# A minibinder against a bacterial GCN5-related N-acetyltransferase

The target was a bacterial GCN5-related N-acetyltransferase, from a family that transfers acetyl groups from acetyl-CoA.

Target sequence: MILETERLFLREMTPEDADALALVLSDPESMKFYPHPFSREEVENWIKWNQGNYEKYGFGLWAVCLKESGEMIGDCGITMQQVENDFFPEIGYHLRKEFRGEGYATEAAKACAEFAKTRGMKKIISYMKSDNLPSRHVAERNGMKFAKAFTKTVMGKVVEDEVLYMKDL

Starting 64-residue minibinder: MLSLREQVEAFIREYRRILSQFDADFTPDAIIEAVREVLGEDAEGQELSESELFRALLKKAAER

In silico complex, binder last:
């Protein structure tokens, strides 16, 4: 267990989480703001990438689990992301659609912001497509402010309508 | 084999944009001290991974 909140715990991903992660990352509706939903290979690579992040930095995207049942409902965490010519720690979140509207993404993201502060990070960001209103609302509820629109390559595709939210810690 | 200082200087050149996001001293001397604190005095004789260097520095950032 890396982080604990009122209703959630966040833990490191393992390869055994691939089925649970696919319920969000391979779901076309959940991934509609991304170039495409993840294939099974992409889900497995996501887990490996985050395991590398844990080793390199001591953080990454974590499995978000309900305390009551232990069920994994998505991921949330911190990864180092390039924005134009700079790098920032970014809070990312992807929850299964069945668990949206309950404040879980905001709850997890706030815990990640506190973790970032304790680890000496100067700023945190989140970025998403401009029409991804739910994700923008989570960033706003996490105290972030809109900073700019920008272009970023996401999953091998150039996305020209990304928006950046930022918060000083 | 590069010296500890040479390894640290190469690390700073490679990762300056990431390191600048942490409230930590990333001068060569500061990172060398952090490495010795985490890995011990034997660090001088080792080829250090980037993960070892990051964890030493980020531990110091967390202490501030």

The site on the target comprised a helical stretch, E55 to Y57, with F59 just beyond it; the strand residues M80, F87, F88 and P89, with N85 in a loop; and a helix end running into a loop from R119 to K122. The binder met this surface with helix 1, the following loop and helix 4.

Nothing here was measured experimentally: structures and binding outcomes alike were computed. Each variant was made from the best design so far, called the baseline.

## Helix 4 and the surface around target Y57

The first variant was S51G/F54Y. Binder S51 had rested against target E55, and binder F54 against target K56 and Y57. Placed in the starting design, the pair shifted predicted binding sharply for the worse. No reliable pose emerged, so there were no contacts to explain the loss, and neither edit was kept.

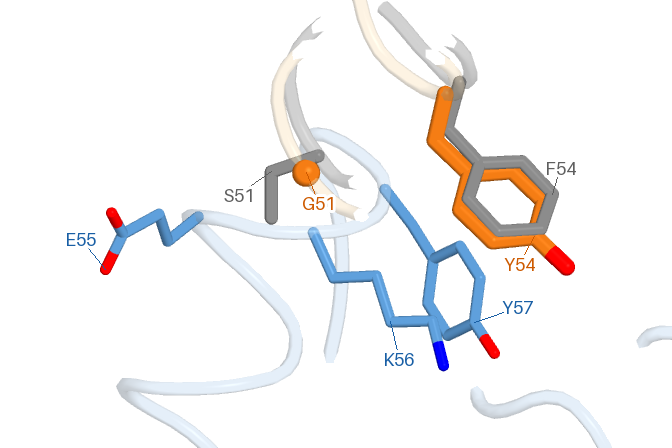
S51G/F54Y beside target E55, K56 and Y57, with old side chains gray, new ones orange and target residues blue. Here and below, any dashes link polar atoms that lie close in one sampled model; a bond that most other predictions lack is treated as absent in the text.

Next came Y15E/S51G/L58F/A61I. Binder Y15, S51 and L58 had touched target K56, E55 and Y57 respectively, while A61 only grazed target R119 and G120. This variant was predicted to bind more tightly and became the baseline. Binder F58 spanned target Y57 and F59, and I61 lay against target R119, whereas E15 and G51 made little contact. The larger hydrophobic side chains probably filled the interface better, although no single edit could be credited.

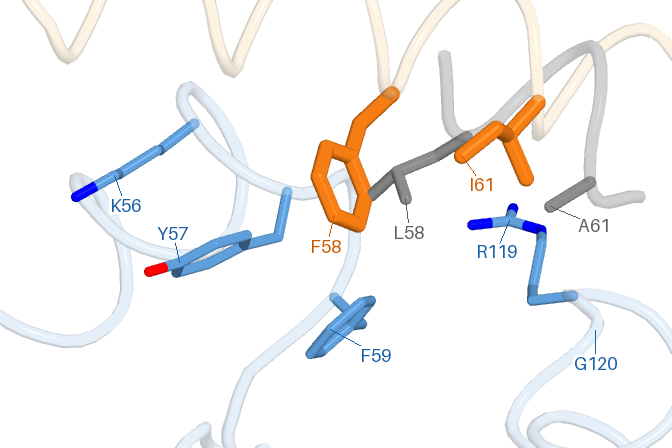
L58F/A61I with target Y57, F59, R119 and G120.

## The loop after helix 1 and its flanking contacts

In D23E/F58L, binder D23 had made a backbone hydrogen bond with target G120 and leaned on K122, while F58 had covered target Y57 and F59. Bearing these substitutions, the binder was predicted to bind less strongly. E23 kept the loop contacts, but L58 only brushed the target, which pointed to the missing aromatic ring as the likely cost.

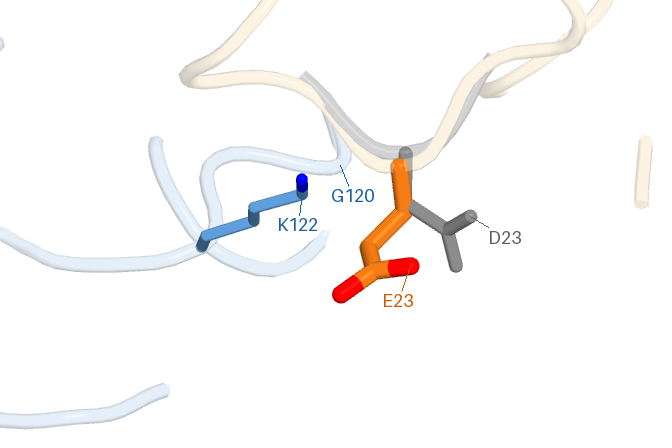
D23E beside target G120 and K122.

F22M/D23S changed binder F22, which had nestled among target F59, M80 and M121, along with D23 beside target G120 and K122. The computed call was that binding went far down. S23 still hydrogen-bonded to target G120, but M22 merely skimmed the target's R119 to K122 stretch, and binder Q21 lost target P89. A flexible methionine seemed a poor replacement for a ring in that hydrophobic patch.

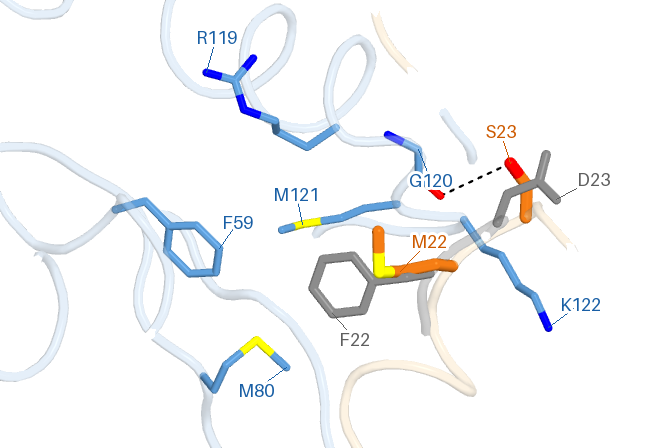
F22M/D23S with target F59, M80 and R119 to K122.

R17I/I61K altered both contacting helices. Binder R17 had hydrogen-bonded to the backbone of target N85 and lain against F87, and I61 had touched target R119. The predicted outcome was a large loss of binding, with no dependable pose. An isoleucine side chain cannot donate a hydrogen bond, and lysine would bring positive charge near target R119, so either edit could have contributed.

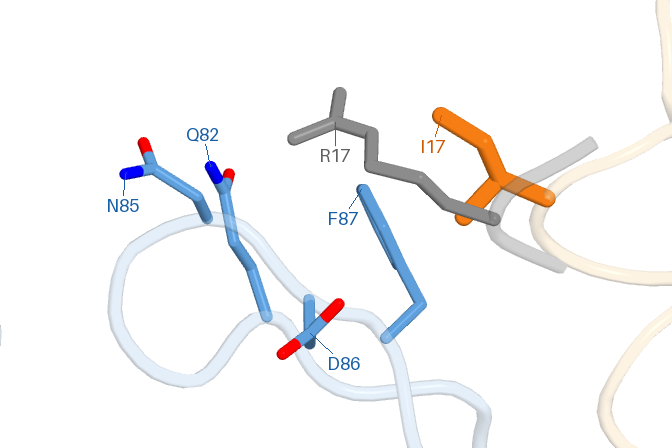
R17I near target Q82, N85, D86 and F87.

In I18L/F58K, binder I18 had sat against target M80 and F87, and F58 against target Y57 and F59. Once these edits were in, predicted affinity was lower. L18 kept its partners and added target Y57. K58 left target F59 and hydrogen-bonded to the backbone of target E55, apparently a poor trade for aromatic packing.

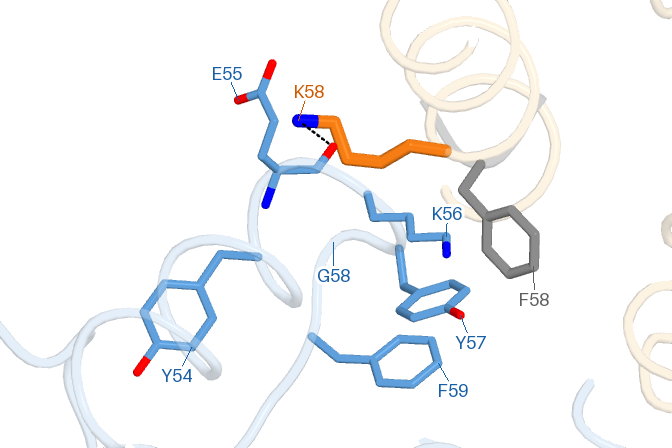
F58K alongside target Y54 through F59.

S20Q/F22V/D23Y/I61K replaced binder S20 and D23, whose backbones bonded to target K122 and G120, together with F22 in the hydrophobic patch and I61 on target R119. In the baseline, these edits shifted modelled binding very unfavorably, and the binder could not be placed with confidence. Valine may have been too short to fill the patch, but the simultaneous changes left the cause open.

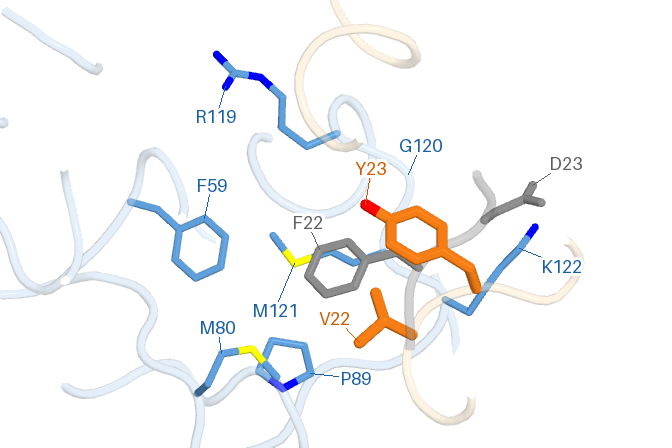
F22V/D23Y with target F59, M80, P89 and R119 to K122.

D23G/I32E paired an edit of binder D23, beside target G120 and K122, with one in helix 2, where I32 had no lasting target contact. This variant was predicted to bind far less tightly and gave no trustworthy pose. Glycine might have loosened the loop, or a charge at position 32 might have disturbed the binder's own fold.

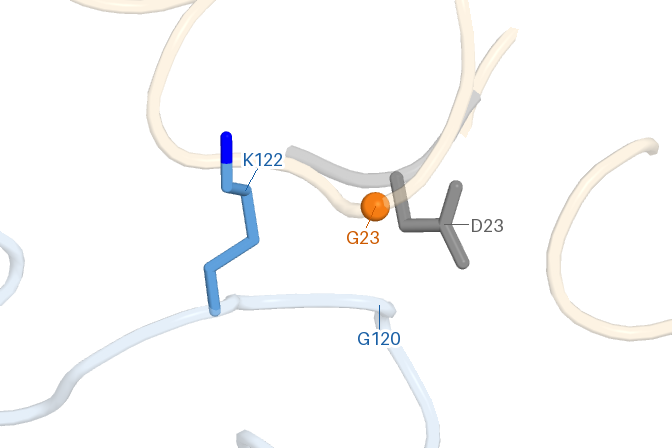
D23G next to target G120 and K122.

D23M/F54H changed the same loop aspartate and binder F54, which lay on target K56 and Y57. With these substitutions, the binder was expected to bind much less strongly. Its position on the target was uncertain, so contacts offered no explanation, though the smaller, more polar histidine may have packed less well.

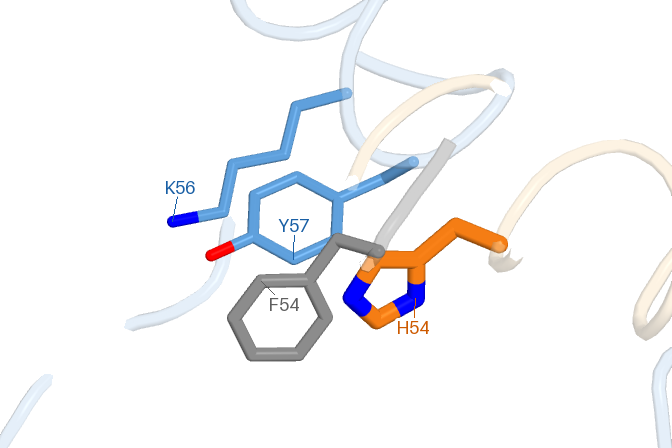
F54H beside target K56 and Y57.

## The target's strands and its K56 face

In R17K/Q21L/L53T/R55K, binder R17 had engaged target N85 and F87. Q21 had lain along target F87 to P89, hydrogen-bonding to the backbones of F87 and K122. Binder R55 had touched target E55, and L53 had no steady partner. The prediction called binding down. K17 preserved the arginine's contacts and K55 formed a salt bridge with target E55, but L21 lost the bond to target F87 and the contact with P89, while binder F22 lost target F59. Removing the glutamine amide was a plausible cause.

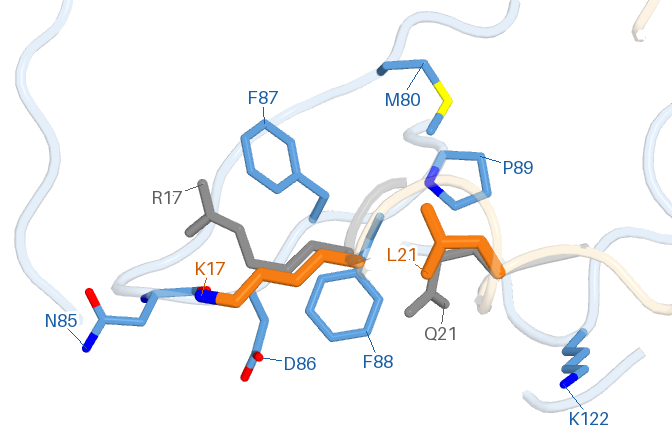
R17K/Q21L with target M80, N85 to P89 and K122.

E50D/F54Y edited binder E50, by then without a stable target contact, and F54, still on target K56 and Y57. The outcome was a predicted gain in binding, and this became the baseline. D50 formed a salt bridge with target K56, Y54 kept the ring's contacts, and binder F58 additionally reached target R119. The shorter acid may have placed its charge better. The baseline now held both G51 and Y54, the pair that had fared so badly in the starting design, so their effect apparently depended on the surrounding sequence.

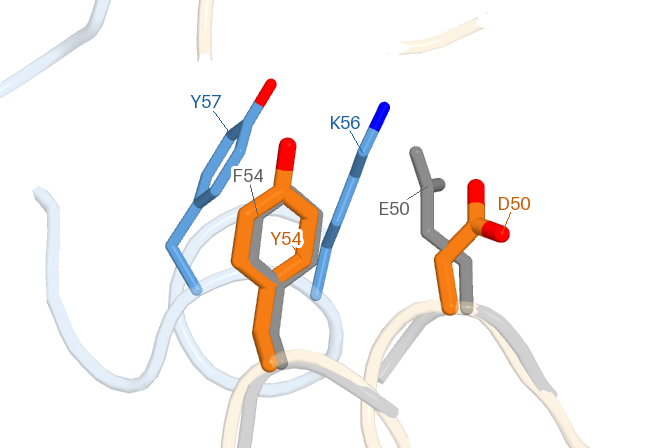
E50D/F54Y at target K56 and Y57, with the old binder laid onto the new pose.

R17L/I61S replaced binder R17, at target N85 and F87, and I61, at target R119. With both in the sequence, expected affinity fell. L17 still touched target F87 but lacked the bond to N85, S61 made no steady contact, and binder D23 slipped off target K122. Both edits probably removed something useful.

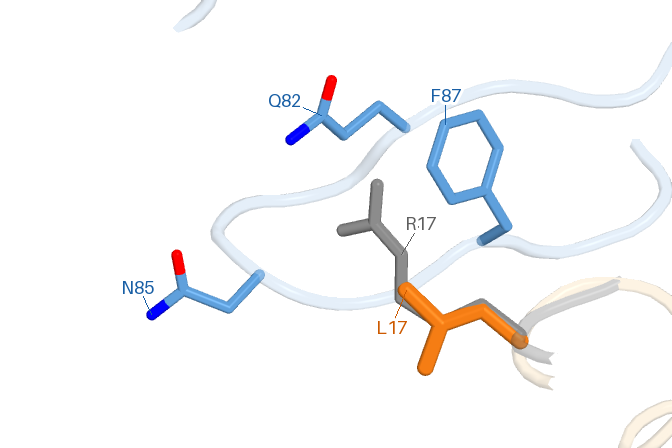
R17L near target Q82, N85 and F87.

R17L/I18L/Q21W/F22L changed the binder cluster that covered target Y57, F59, M80, N85, F87 to P89, M121 and K122. Introduced into the baseline, it shifted predicted binding steeply downward, leaving no credible pose. Losing the polar groups at positions 17 and 21, or crowding the strands with tryptophan, could have been responsible.

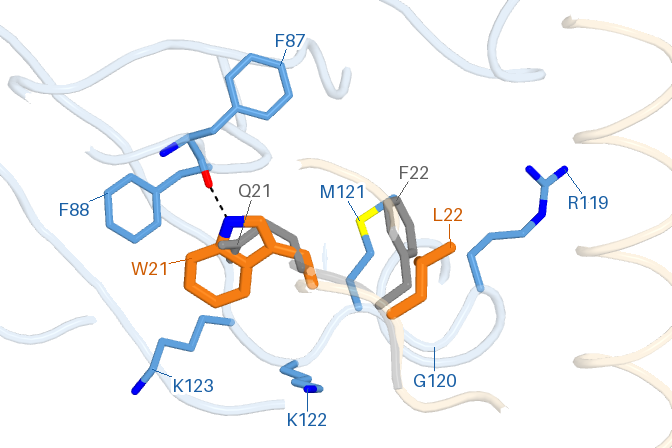
Q21W/F22L with target F87, F88 and R119 to K123.

In Q21E/Y54F, binder Q21 had contacted target M80, F87 to P89 and K122, while Y54 lay on target K56 and Y57. The variant was computed to bind far less tightly. F54 kept the same partners, although binder F58 lost target R119. E21 retained only target F88 and the backbone bond to K122. Glutamate resembles glutamine in shape but lacks its hydrogen-bond donor and is costly to bury, which probably mattered here.

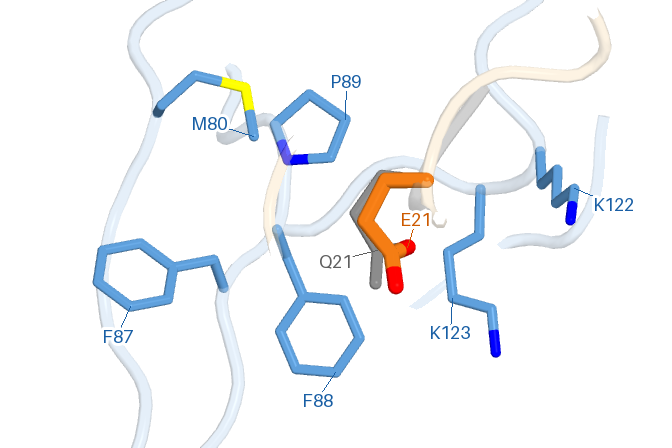
Q21E among target M80, F87, F88, P89 and K122.

## Around target N85 and R119

R17N/Q21K/F22W/Y54F changed binder R17 and Q21 along target N85 to P89, F22 on target F59 and M121, and Y54 on target K56 and Y57. Carrying these edits, the binder was predicted to bind less strongly. N17 and K21 kept the hydrogen bonds to the target backbone, K21 added a salt bridge with target D86, and W22 bonded to the backbone of target R119. However, binder F54 lost target Y57 and D50 lost target K56, so the losses along helix 4 may have outweighed the additions.

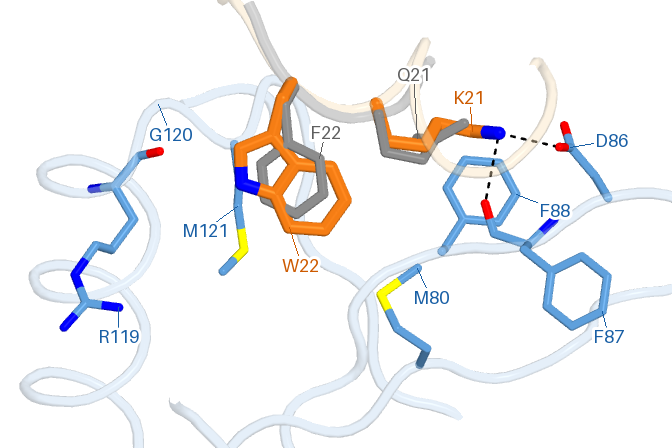
Q21K/F22W with target M80, D86 to F88 and R119 to M121.

R17K/A62M changed binder R17, at target N85 and F87, and A62, which had no persistent contact. The computed call was that binding went up, and the variant became the baseline. K17 held the same contacts as arginine, while M62 reached target R119. Extra packing from the longer side chain was the likely benefit, though the edits were not tested separately.

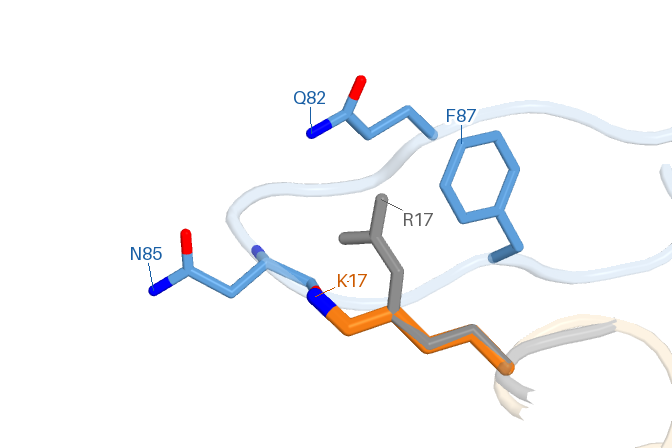
R17K beside target Q82, N85 and F87.

In F22W/G51H, binder F22 had rested on target F59 and M121, and G51 had hardly reached target E55 and K56. The modelled outcome was a large loss of binding. W22 added target M80 and a bond to the R119 backbone, and H51 met target K56. Elsewhere, binder E15 lost a salt bridge it had by then formed with target K56, I18 lost target Y57, and Q21 lost target M80. As in the earlier tryptophan variant at this position, added bulk may have displaced other contacts.

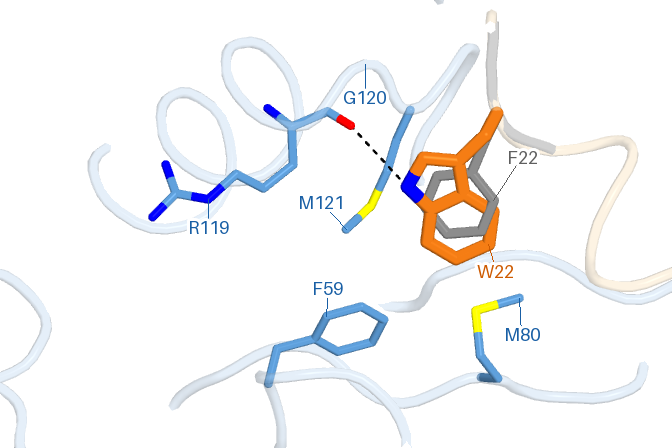
F22W with target F59, M80 and R119 to M121.

T27S/M62E edited binder T27, a loop residue with no steady target contact, and M62 on target R119. Once both were in place, predicted affinity was about unchanged, and the baseline stood. S27 stayed out of contact, while E62 formed a salt bridge with target R119 that seemed to compensate for the methionine's packing.

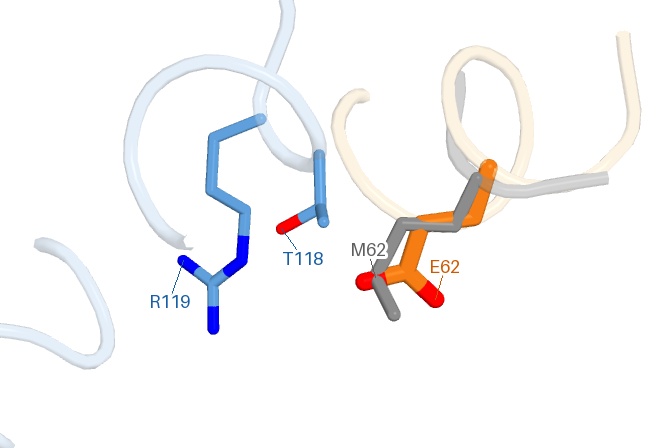
M62E beside target T118 and R119.

## The interface as a whole

The best design carried Y15E/R17K/E50D/S51G/F54Y/L58F/A61I/A62M. It was predicted to bind far better than the start, with a confidently modelled interface.

Final sequence: MLSLREQVEAFIREERKILSQFDADFTPDAIIEAVREVLGEDAEGQELSDGELYRALFKKIMER

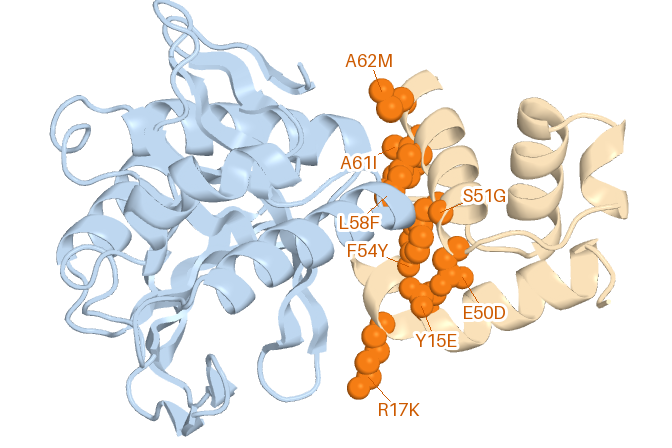
The whole final complex, with the target pale blue, the binder pale orange and side chains that differ from the start as orange spheres.

Along the target's strands, the predictions favored lysine or arginine at binder position 17, able to reach the backbone of target N85 while lying on F87. They also favored an aliphatic residue at 18 and glutamine at 21, whose neutral amide suited the backbone of target F87. Phenylalanine at 22 fitted against target F59 and M121, flanked by backbone bonds from binder S20 and D23 to target K122 and G120.

On helix 4, they favored aromatic rings at 54 and 58 around target Y57, and aspartate at 50 facing target K56, joined by E15 from helix 1. Target R119 was best met by isoleucine at 61 and either methionine or glutamate at 62.

The predictions argued against replacing binder Q21 or F22, putting a purely hydrophobic side chain at 17, removing the ring at 58, or placing lysine or serine at 61. Every variant that changed binder D23 also fared worse. Because the edits always came in groups, each of these preferences remained an inference.